# Designing a minibinder against a Streptosporangiales recombinase

Our target is a recombinase family protein from Streptosporangiales, and the sequence we use may be just one domain of it.

Here is the target: MALIGLVRVSTDKQNTQRQHDALAPICLKVFEEKISGKLNTDDRPALLNALSHIRDGDLLTVQEVDRLGRNLLEGLIVLNDLFQRDVGVKVLEGIAAGEHTERLP

And here is our starting design, a helical minibinder of 92 residues: NNKYDEEDYKEAFKLIQKAKDAGASDVEIELMKKALINAIESDDVETLADDAEELAKLAKKTKSPIIKKIIIKLLKIFIKLILRRLRKLKKQ

This is the structural model for those sequences.
């Protein structure tokens, strides 16, 4: 089992660095995504690259759920899409913190 | 509403009552109630997410550690409700 990190690049360099500081110690590899206006995963090259490194039991790892998109809702939409692809997600902090590997009822 | 939503609604009502008993302001309680009522009456994920973001802002402003903890527990319930709605909508 490995953790594969995803960072959402911010114009605030300190924010981007805080994500790297949180992810680097625990992730096998970390990918950076520039801000996108899209809600689906097909237009996310760094996300797709990170997914190509995911094996059974590995977790895509983000600092907070909104790092999967532009805001909370977009982050939750991406999280749901990844779950439908059988990709587990680990969220380190925030209101959605935890490992998202089990189907919700 | 499905069976799992009903259990989450019951827990949310308990959390709001705990916040009231712990001395949460009328404004704090009304925001929590509004979010729960919207969740019960609507499947609109955008509204639920907006309500969750407003509650997250409230948790940052709230000085009571007890009330903050309650709001965070409530937010976790709303995240589950949103994810269930998204599963129903998505047919990949």
């Amino acid at each position: 089992m490995a953790l594969i990190g995803l960072v959402r690049v911010s114009t605030d360099k300190q924010n981007t660095q805080r994500q790297h500081d949180a992810l680097a110690p625990i992730c096998l590899k970390v990918f950076e995504e520039k801000i996108s206006g899209k809600l689906n995963t097909d237009d996310r090259p760094a996300l797709l690259n990170a997914l190509s490194h995911i094996r059974d039991g590995d977790l895509l790892t983000v600092q907070e759920v909104d790092r999967l998109g532009r805001n909370l809702l977009e982050g939750l939409i991406v999280l749901n899409d990844l779950f439908q692809r059988d990709v587990g997600v680990k969220v380190l902090e925030g209101i959605a913190a935890g490992e998202h590997t089990e189907r919700l009822p | 509403n499905n069976k799992y939503d009903e259990e989450d609604y019951k827990e949310a009502f308990k959390l709001i009552q705990k916040a009231k008993d712990a001395g949460a302001s009328d404004v704090e309680i009304e925001l929590m109630k509004k979010a729960l009522i919207n969740a019960i009456e609507s499947d609109d994920v955008e509204t639920l997410a907006d309500d969750a973001e407003e509650l997250a802002k409230l948790a940052k402003k709230t000085k009571s550690p007890i009330i903050k903890k309650i709001i965070i527990k409530l937010l976790k319930i709303f995240i589950k409700l949103i994810l269930r709605r998204l599963r129903k909508l998505k047919k990949q």

The site on the target has a helical part, where L72, L73, L76, I77 and L79 form a hydrophobic surface beside the polar N80, D81 and Q84. Loops add two further patches, G94 to A97 and R103 to P105. The binder meets this site mainly with its third and fourth helices.

Keep in mind that every structure and binding effect we discuss is computed, and none is measured. We compare each candidate with the best design so far, which at first is the starting design.

## L83W

We begin on the binder's fourth helix, where L83 packs against the target's L76, L79 and L104. The mutation L83W puts tryptophan there.

This candidate is predicted to bind far more weakly, so we keep leucine. No reliable complex emerges, leaving us no new contacts to inspect. Plausibly, the double ring is too large for the space among three leucines.

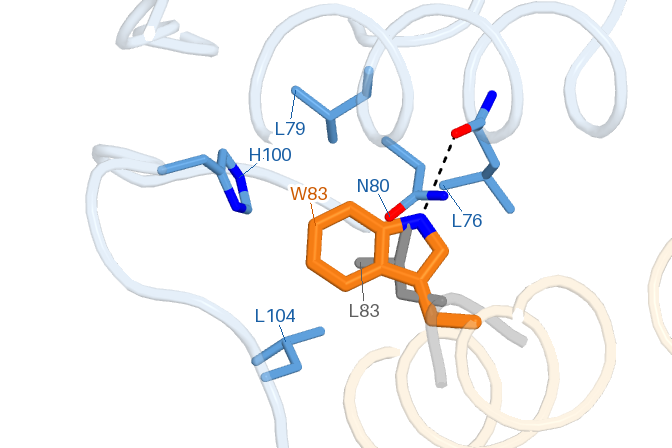
L83W near the target's L76, L79 and L104, with the old side chain in gray, the new one in orange and target residues in blue. These views use one predicted model apiece and draw its polar contacts as dashes; the text follows the consensus of the predictions, so the two can differ.

## L83Q

Now take the same binder leucine, among the same three target leucines, and apply L83Q.

Again the prediction is much weaker binding, without a trustworthy pose, and leucine stays. Glutamine is close to leucine in size, but its amide needs hydrogen-bond partners that hydrocarbon cannot supply. I infer that both shape and hydrophobicity matter here.

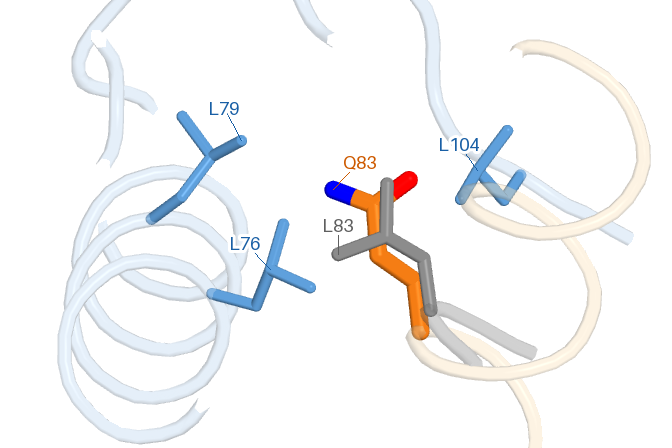
L83Q beside the target's L76, L79 and L104.

## K80I

One turn back along the helix, the binder's K80 only grazes the target's L104. What does K80I do?

Predicted binding is essentially unchanged, and we retain lysine. Isoleucine makes equally scant contact with that leucine, so its hydrophobic surface probably goes unused.

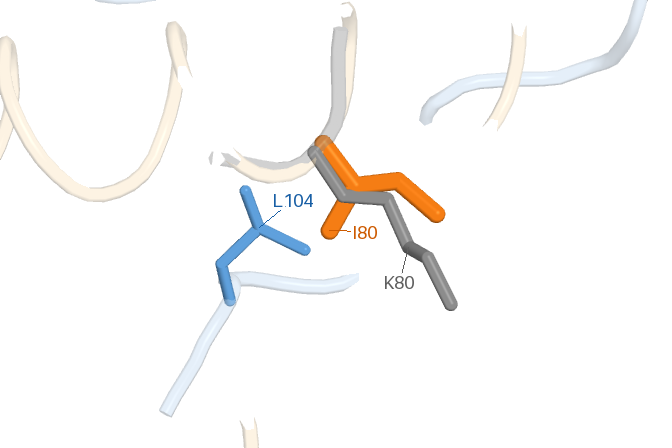
K80I with the target's L104.

## K76R and R87Y

This candidate combines K76R and R87Y. The binder's K76 just brushes the target's I95. Its R87 hydrogen-bonds to the backbone of the target's L104 and lies against the target's R103, bringing two positive charges close together.

The pair is predicted to bind more tightly, and we carry both mutations forward. R76 rests on the target's I95 and hydrogen-bonds to the backbone of A97. Y87 packs against the target's R103 and hydrogen-bonds to it. Relief of charge repulsion is an attractive explanation, but this candidate cannot tell us which mutation earns the credit.

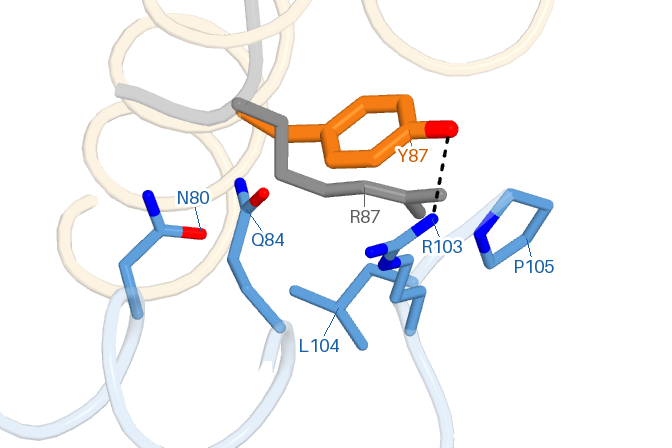
R87Y among the target's N80, Q84, R103, L104 and P105.

## Y87D

The binder's Y87 now offers the target's R103 both packing and a hydrogen bond. Y87D replaces it with a negative charge.

The candidate is predicted to bind more weakly, so tyrosine remains. Aspartate does form a salt bridge with the target's R103, plus a hydrogen bond to Q84. But the ring's packing disappears, as does that of the binder's K90 on the target's Q84. Those polar gains apparently fail to cover the loss, perhaps because water competes for them.

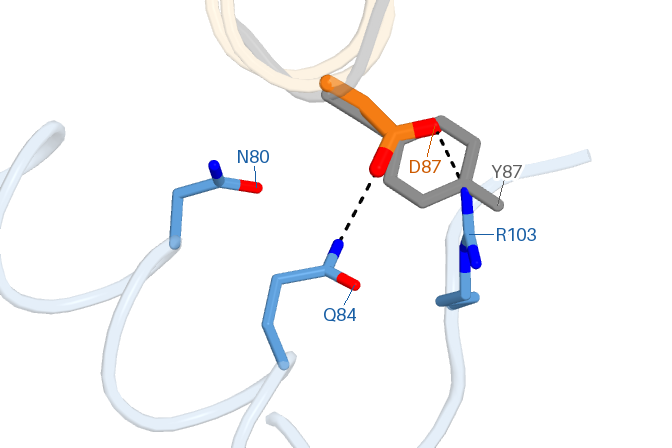
Y87D with the target's N80, Q84 and R103.

## L75Q

The binder's L75 leans on I95 in one of the target's loops. We make it polar with L75Q.

We see little difference in predicted binding, and leave the leucine in place. Glutamine still packs on the target's I95. My reading is that a side chain of similar size can maintain this contact while its polar tip finds water.

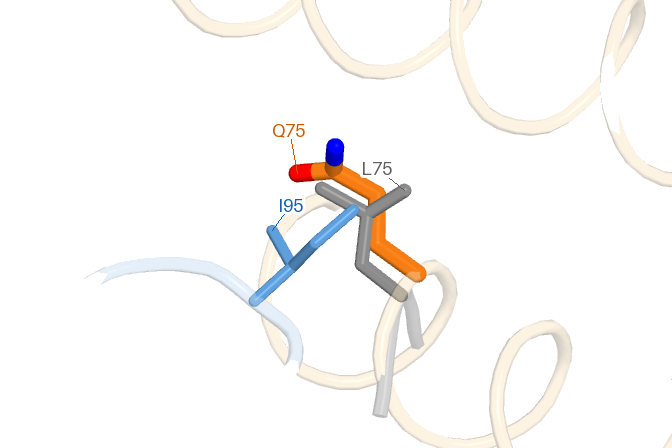
L75Q next to the target's I95.

## I79V

The binder's I79 touches the target's L72, L76 and I95. The mutation I79V removes a single carbon.

Here the prediction is tighter binding, and this becomes the best design so far. Valine keeps the target's I95 and gains A96, while giving up L72 and L76. The smaller side chain may let the helix settle against the loop, though the contacts alone don't explain the gain.

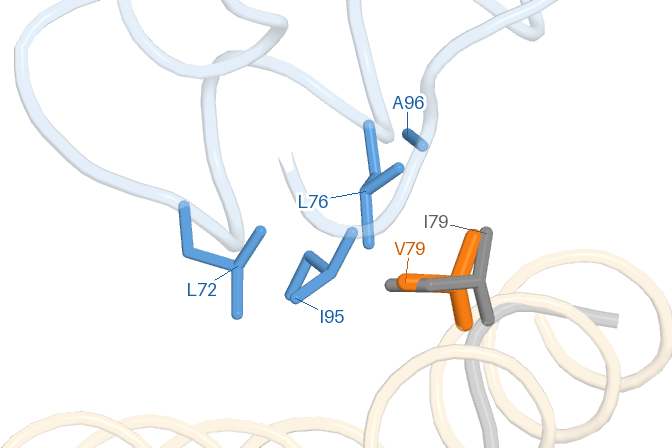
I79V with the target's L72, L76, I95 and A96.

## A52L and L83Y

Next we pair A52L with L83Y. The binder's A52, on the third helix, has only a glancing contact with the target's L72, while its L83 sits against the target's L76, L79 and L104.

Together they are predicted to bind much more weakly, with no dependable pose, and we keep neither. Given what tryptophan and glutamine do at position 83, a bulky, polar-tipped tyrosine is the natural suspect. Still, the leucine at 52 could also contribute.

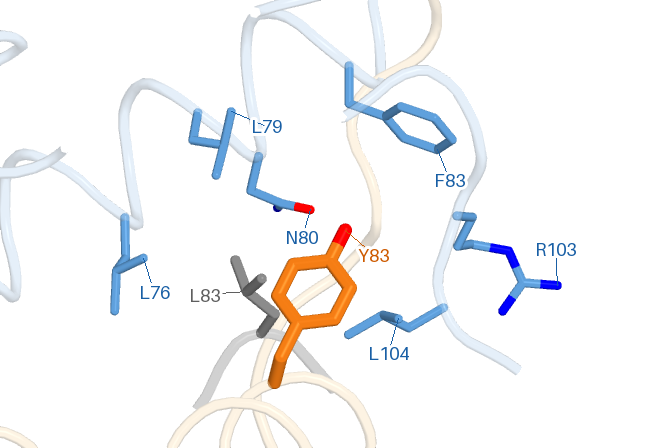
L83Y placed on the earlier design's pose, near the target's L76, L79, N80, F83, R103 and L104.

## Y4E and Y87R

Here we apply Y4E and Y87R. Y4, on the binder's first helix, packs on the target's P105, and Y87 packs and hydrogen-bonds with the target's R103.

Weaker binding is predicted, so both tyrosines stay. E4 still reaches the target's P105, but R87 leaves R103 and rests on L104. The binder's K80, by now packed on that same leucine, loses its contact, and the binder's R84 loses a hydrogen bond to the backbone of the target's P105. This fits a preference for tyrosine at 87, although we cannot separate the two mutations.

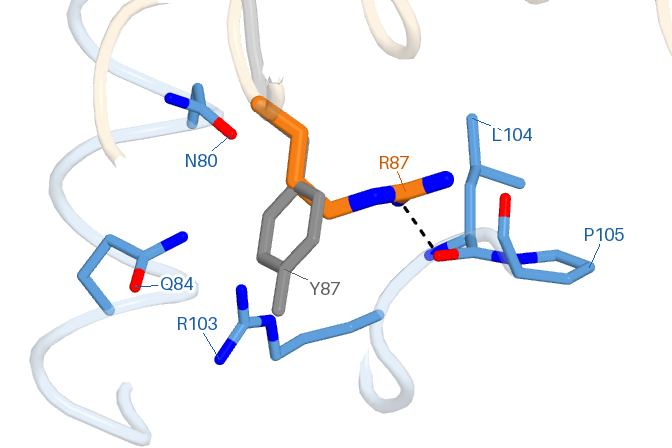
Y87R amid the target's N80, Q84, R103, L104 and P105.

## R76Y

In the best design so far, the binder's R76 packs on the target's I95, and its hydrogen bond now goes to the backbone of G94. We try R76Y.

Predicted binding falls sharply, and we hold on to arginine. Tyrosine loses both contacts and hardly reaches the target's A96, while the binder's K80 comes off the target's L104. A rigid ring probably cannot follow this loop as a long, flexible chain can.

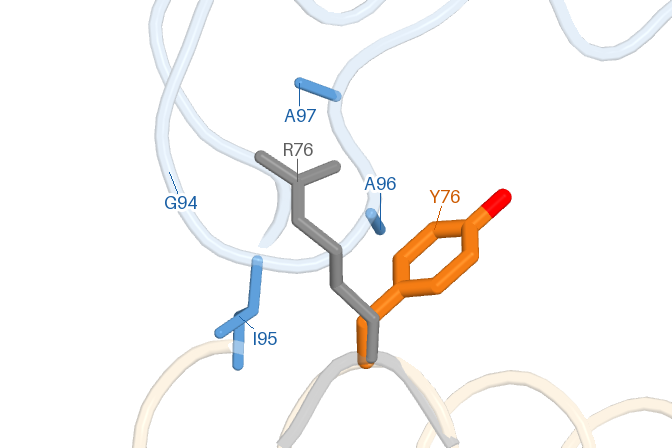
R76Y alongside the target's G94, I95, A96 and A97.

## E53F and V79I

This candidate carries E53F and V79I. The binder's E53 lies against the target's L72, and its V79 against the target's I95 and A96.

It is predicted to bind far more weakly, and both mutations are dropped. F53 makes minimal contact with the target's L72, while I79 returns to L72, L76 and I95. Restoring isoleucine undoes an earlier gain, and the ring may add a penalty, but we can't apportion the loss.

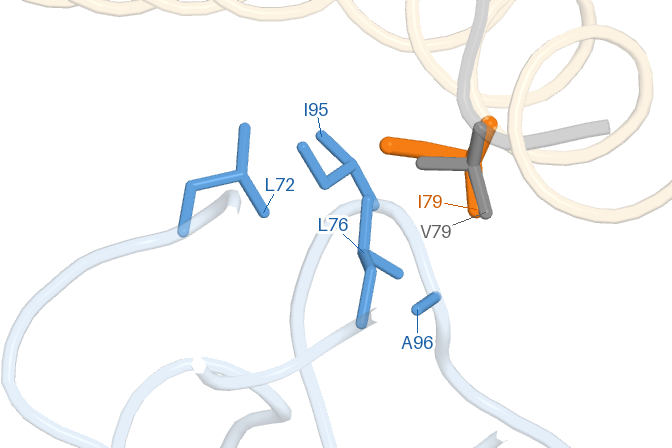
V79I with the target's L72, L76, I95 and A96.

## A56K

The binder's A56, on the third helix, has no consistent contact with the target. A56K gives it a long, positively charged side chain.

The candidate is predicted to bind more tightly, so we adopt it. Lysine packs on the target's I95, although the binder's E53 stops packing on the target's L72. Remember that much of lysine is hydrocarbon, and that extra reach likely helps cover the isoleucine.

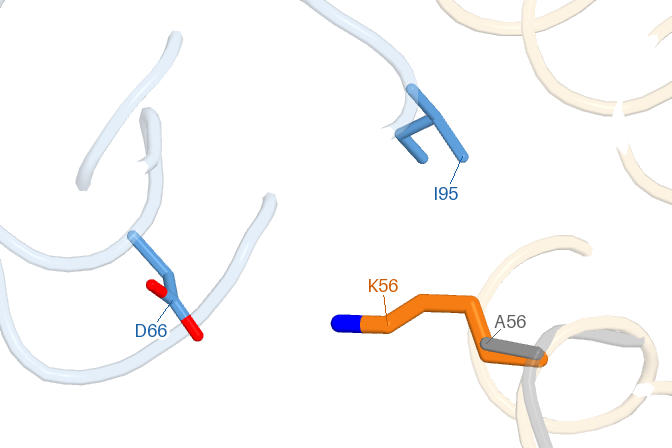
A56K with the target's D66 and I95.

## R76K

We return to the binder's R76, which touches the target's I95 and hydrogen-bonds to the backbone of G94. R76K restores the original lysine.

The predicted binding stays about level, and we continue with arginine. Lysine keeps the packing without the hydrogen bond, so that bond seems dispensable. This also suggests that R87Y supplies most of the earlier paired gain, though the surrounding design has since changed.

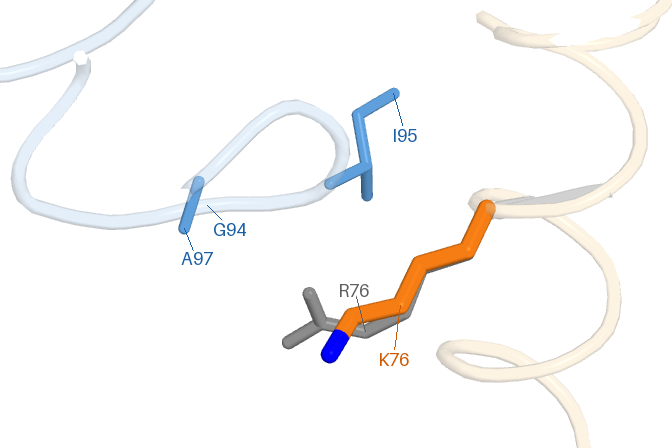
R76K near the target's G94, I95 and A97.

## K80L

The binder's K80 rests on the target's L104 in the best design so far. Consider K80L.

This one is predicted to bind more weakly, and lysine stays. Leucine makes the same packing contact, but the binder's R84 loses its hydrogen bond to the backbone of the target's P105, which may account for the decline. Neither isoleucine earlier nor leucine now shows a benefit from added hydrophobicity.

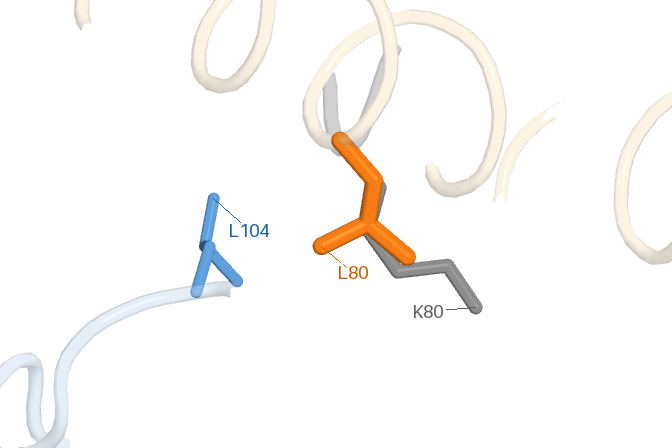
K80L beside the target's L104.

## A52W and L75Y

Now we introduce two aromatic rings, A52W and L75Y. The binder's A52 skims the target's L72, and its L75 packs on the target's I95.

The prediction is far weaker binding, with no credible complex, so neither goes forward. Crowding is a reasonable guess. Both candidates that enlarge position 52 fare badly, but each carries a second mutation, so its role remains open.

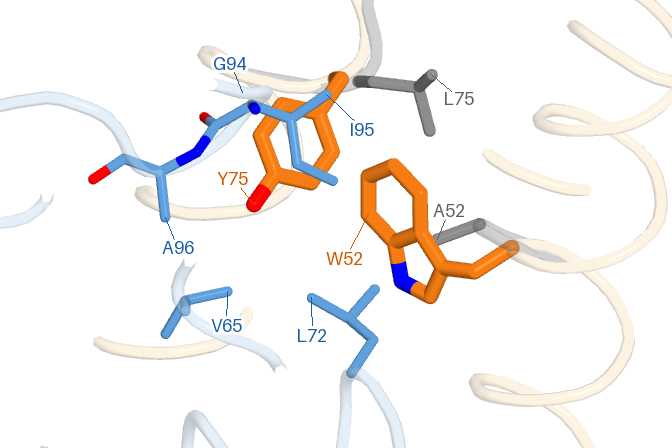
A52W and L75Y placed on the earlier design's pose, near the target's V65, L72, G94, I95 and A96.

## L86Y

The binder's L86 packs against the target's L76, I77 and N80, and its backbone hydrogen-bonds to that asparagine. We make L86Y.

The candidate is predicted to bind much more weakly, and we keep leucine. Without a reliable pose, I can only infer that tyrosine is too long to fit against the target's helix.

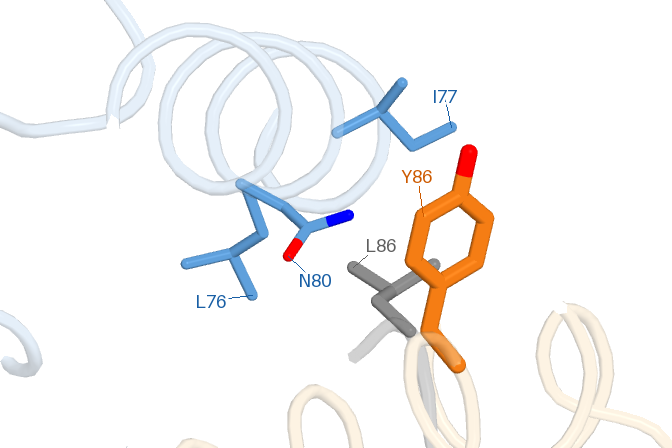
L86Y placed on the earlier design's pose, near the target's L76, I77 and N80.

## What this target wants

The best design overall carries A56K, K76R, I79V and R87Y. It is predicted to bind far more tightly than the starting design, with a confidently modelled interface.

Here is its sequence: NNKYDEEDYKEAFKLIQKAKDAGASDVEIELMKKALINAIESDDVETLADDAEELKKLAKKTKSPIIKKIIIKLLRIFVKLILRRLYKLKKQ

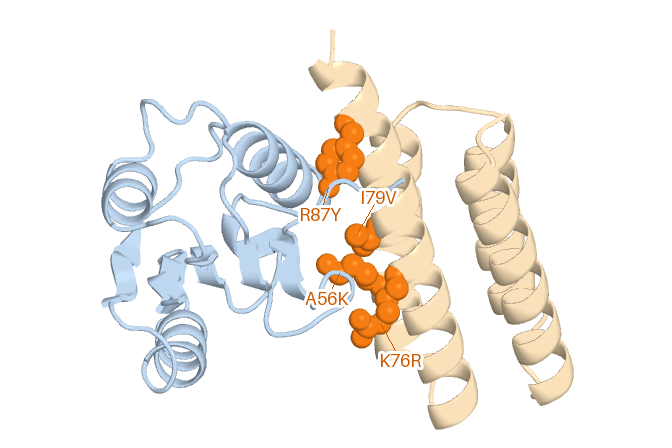
The whole final complex, with the target in pale blue, the binder in pale orange and side chains that differ from the start as orange spheres.

The predictions favor an aliphatic core on the binder's fourth helix, with leucines at 83 and 86 against the target's hydrophobic helical face. The binder's V45, A49 and I82 extend that surface, though we have not varied them.

Around the target's I95, they favor a compact valine at binder position 79, lysine at 56, and a long, flexible arginine or lysine at 76. Position 75 accepts leucine or glutamine. At the other loop, tyrosine is the preferred choice at binder position 87, where it finally packs on the target's N80 and R103, and lysine serves well at 80.

They argue against aromatic rings at binder positions 76, 83 and 86, glutamine at 83, leucine at 80, and aspartate or, less certainly, arginine at 87. Bulk at 52, 53 and 75 is also suspect, though we see it only in paired mutations.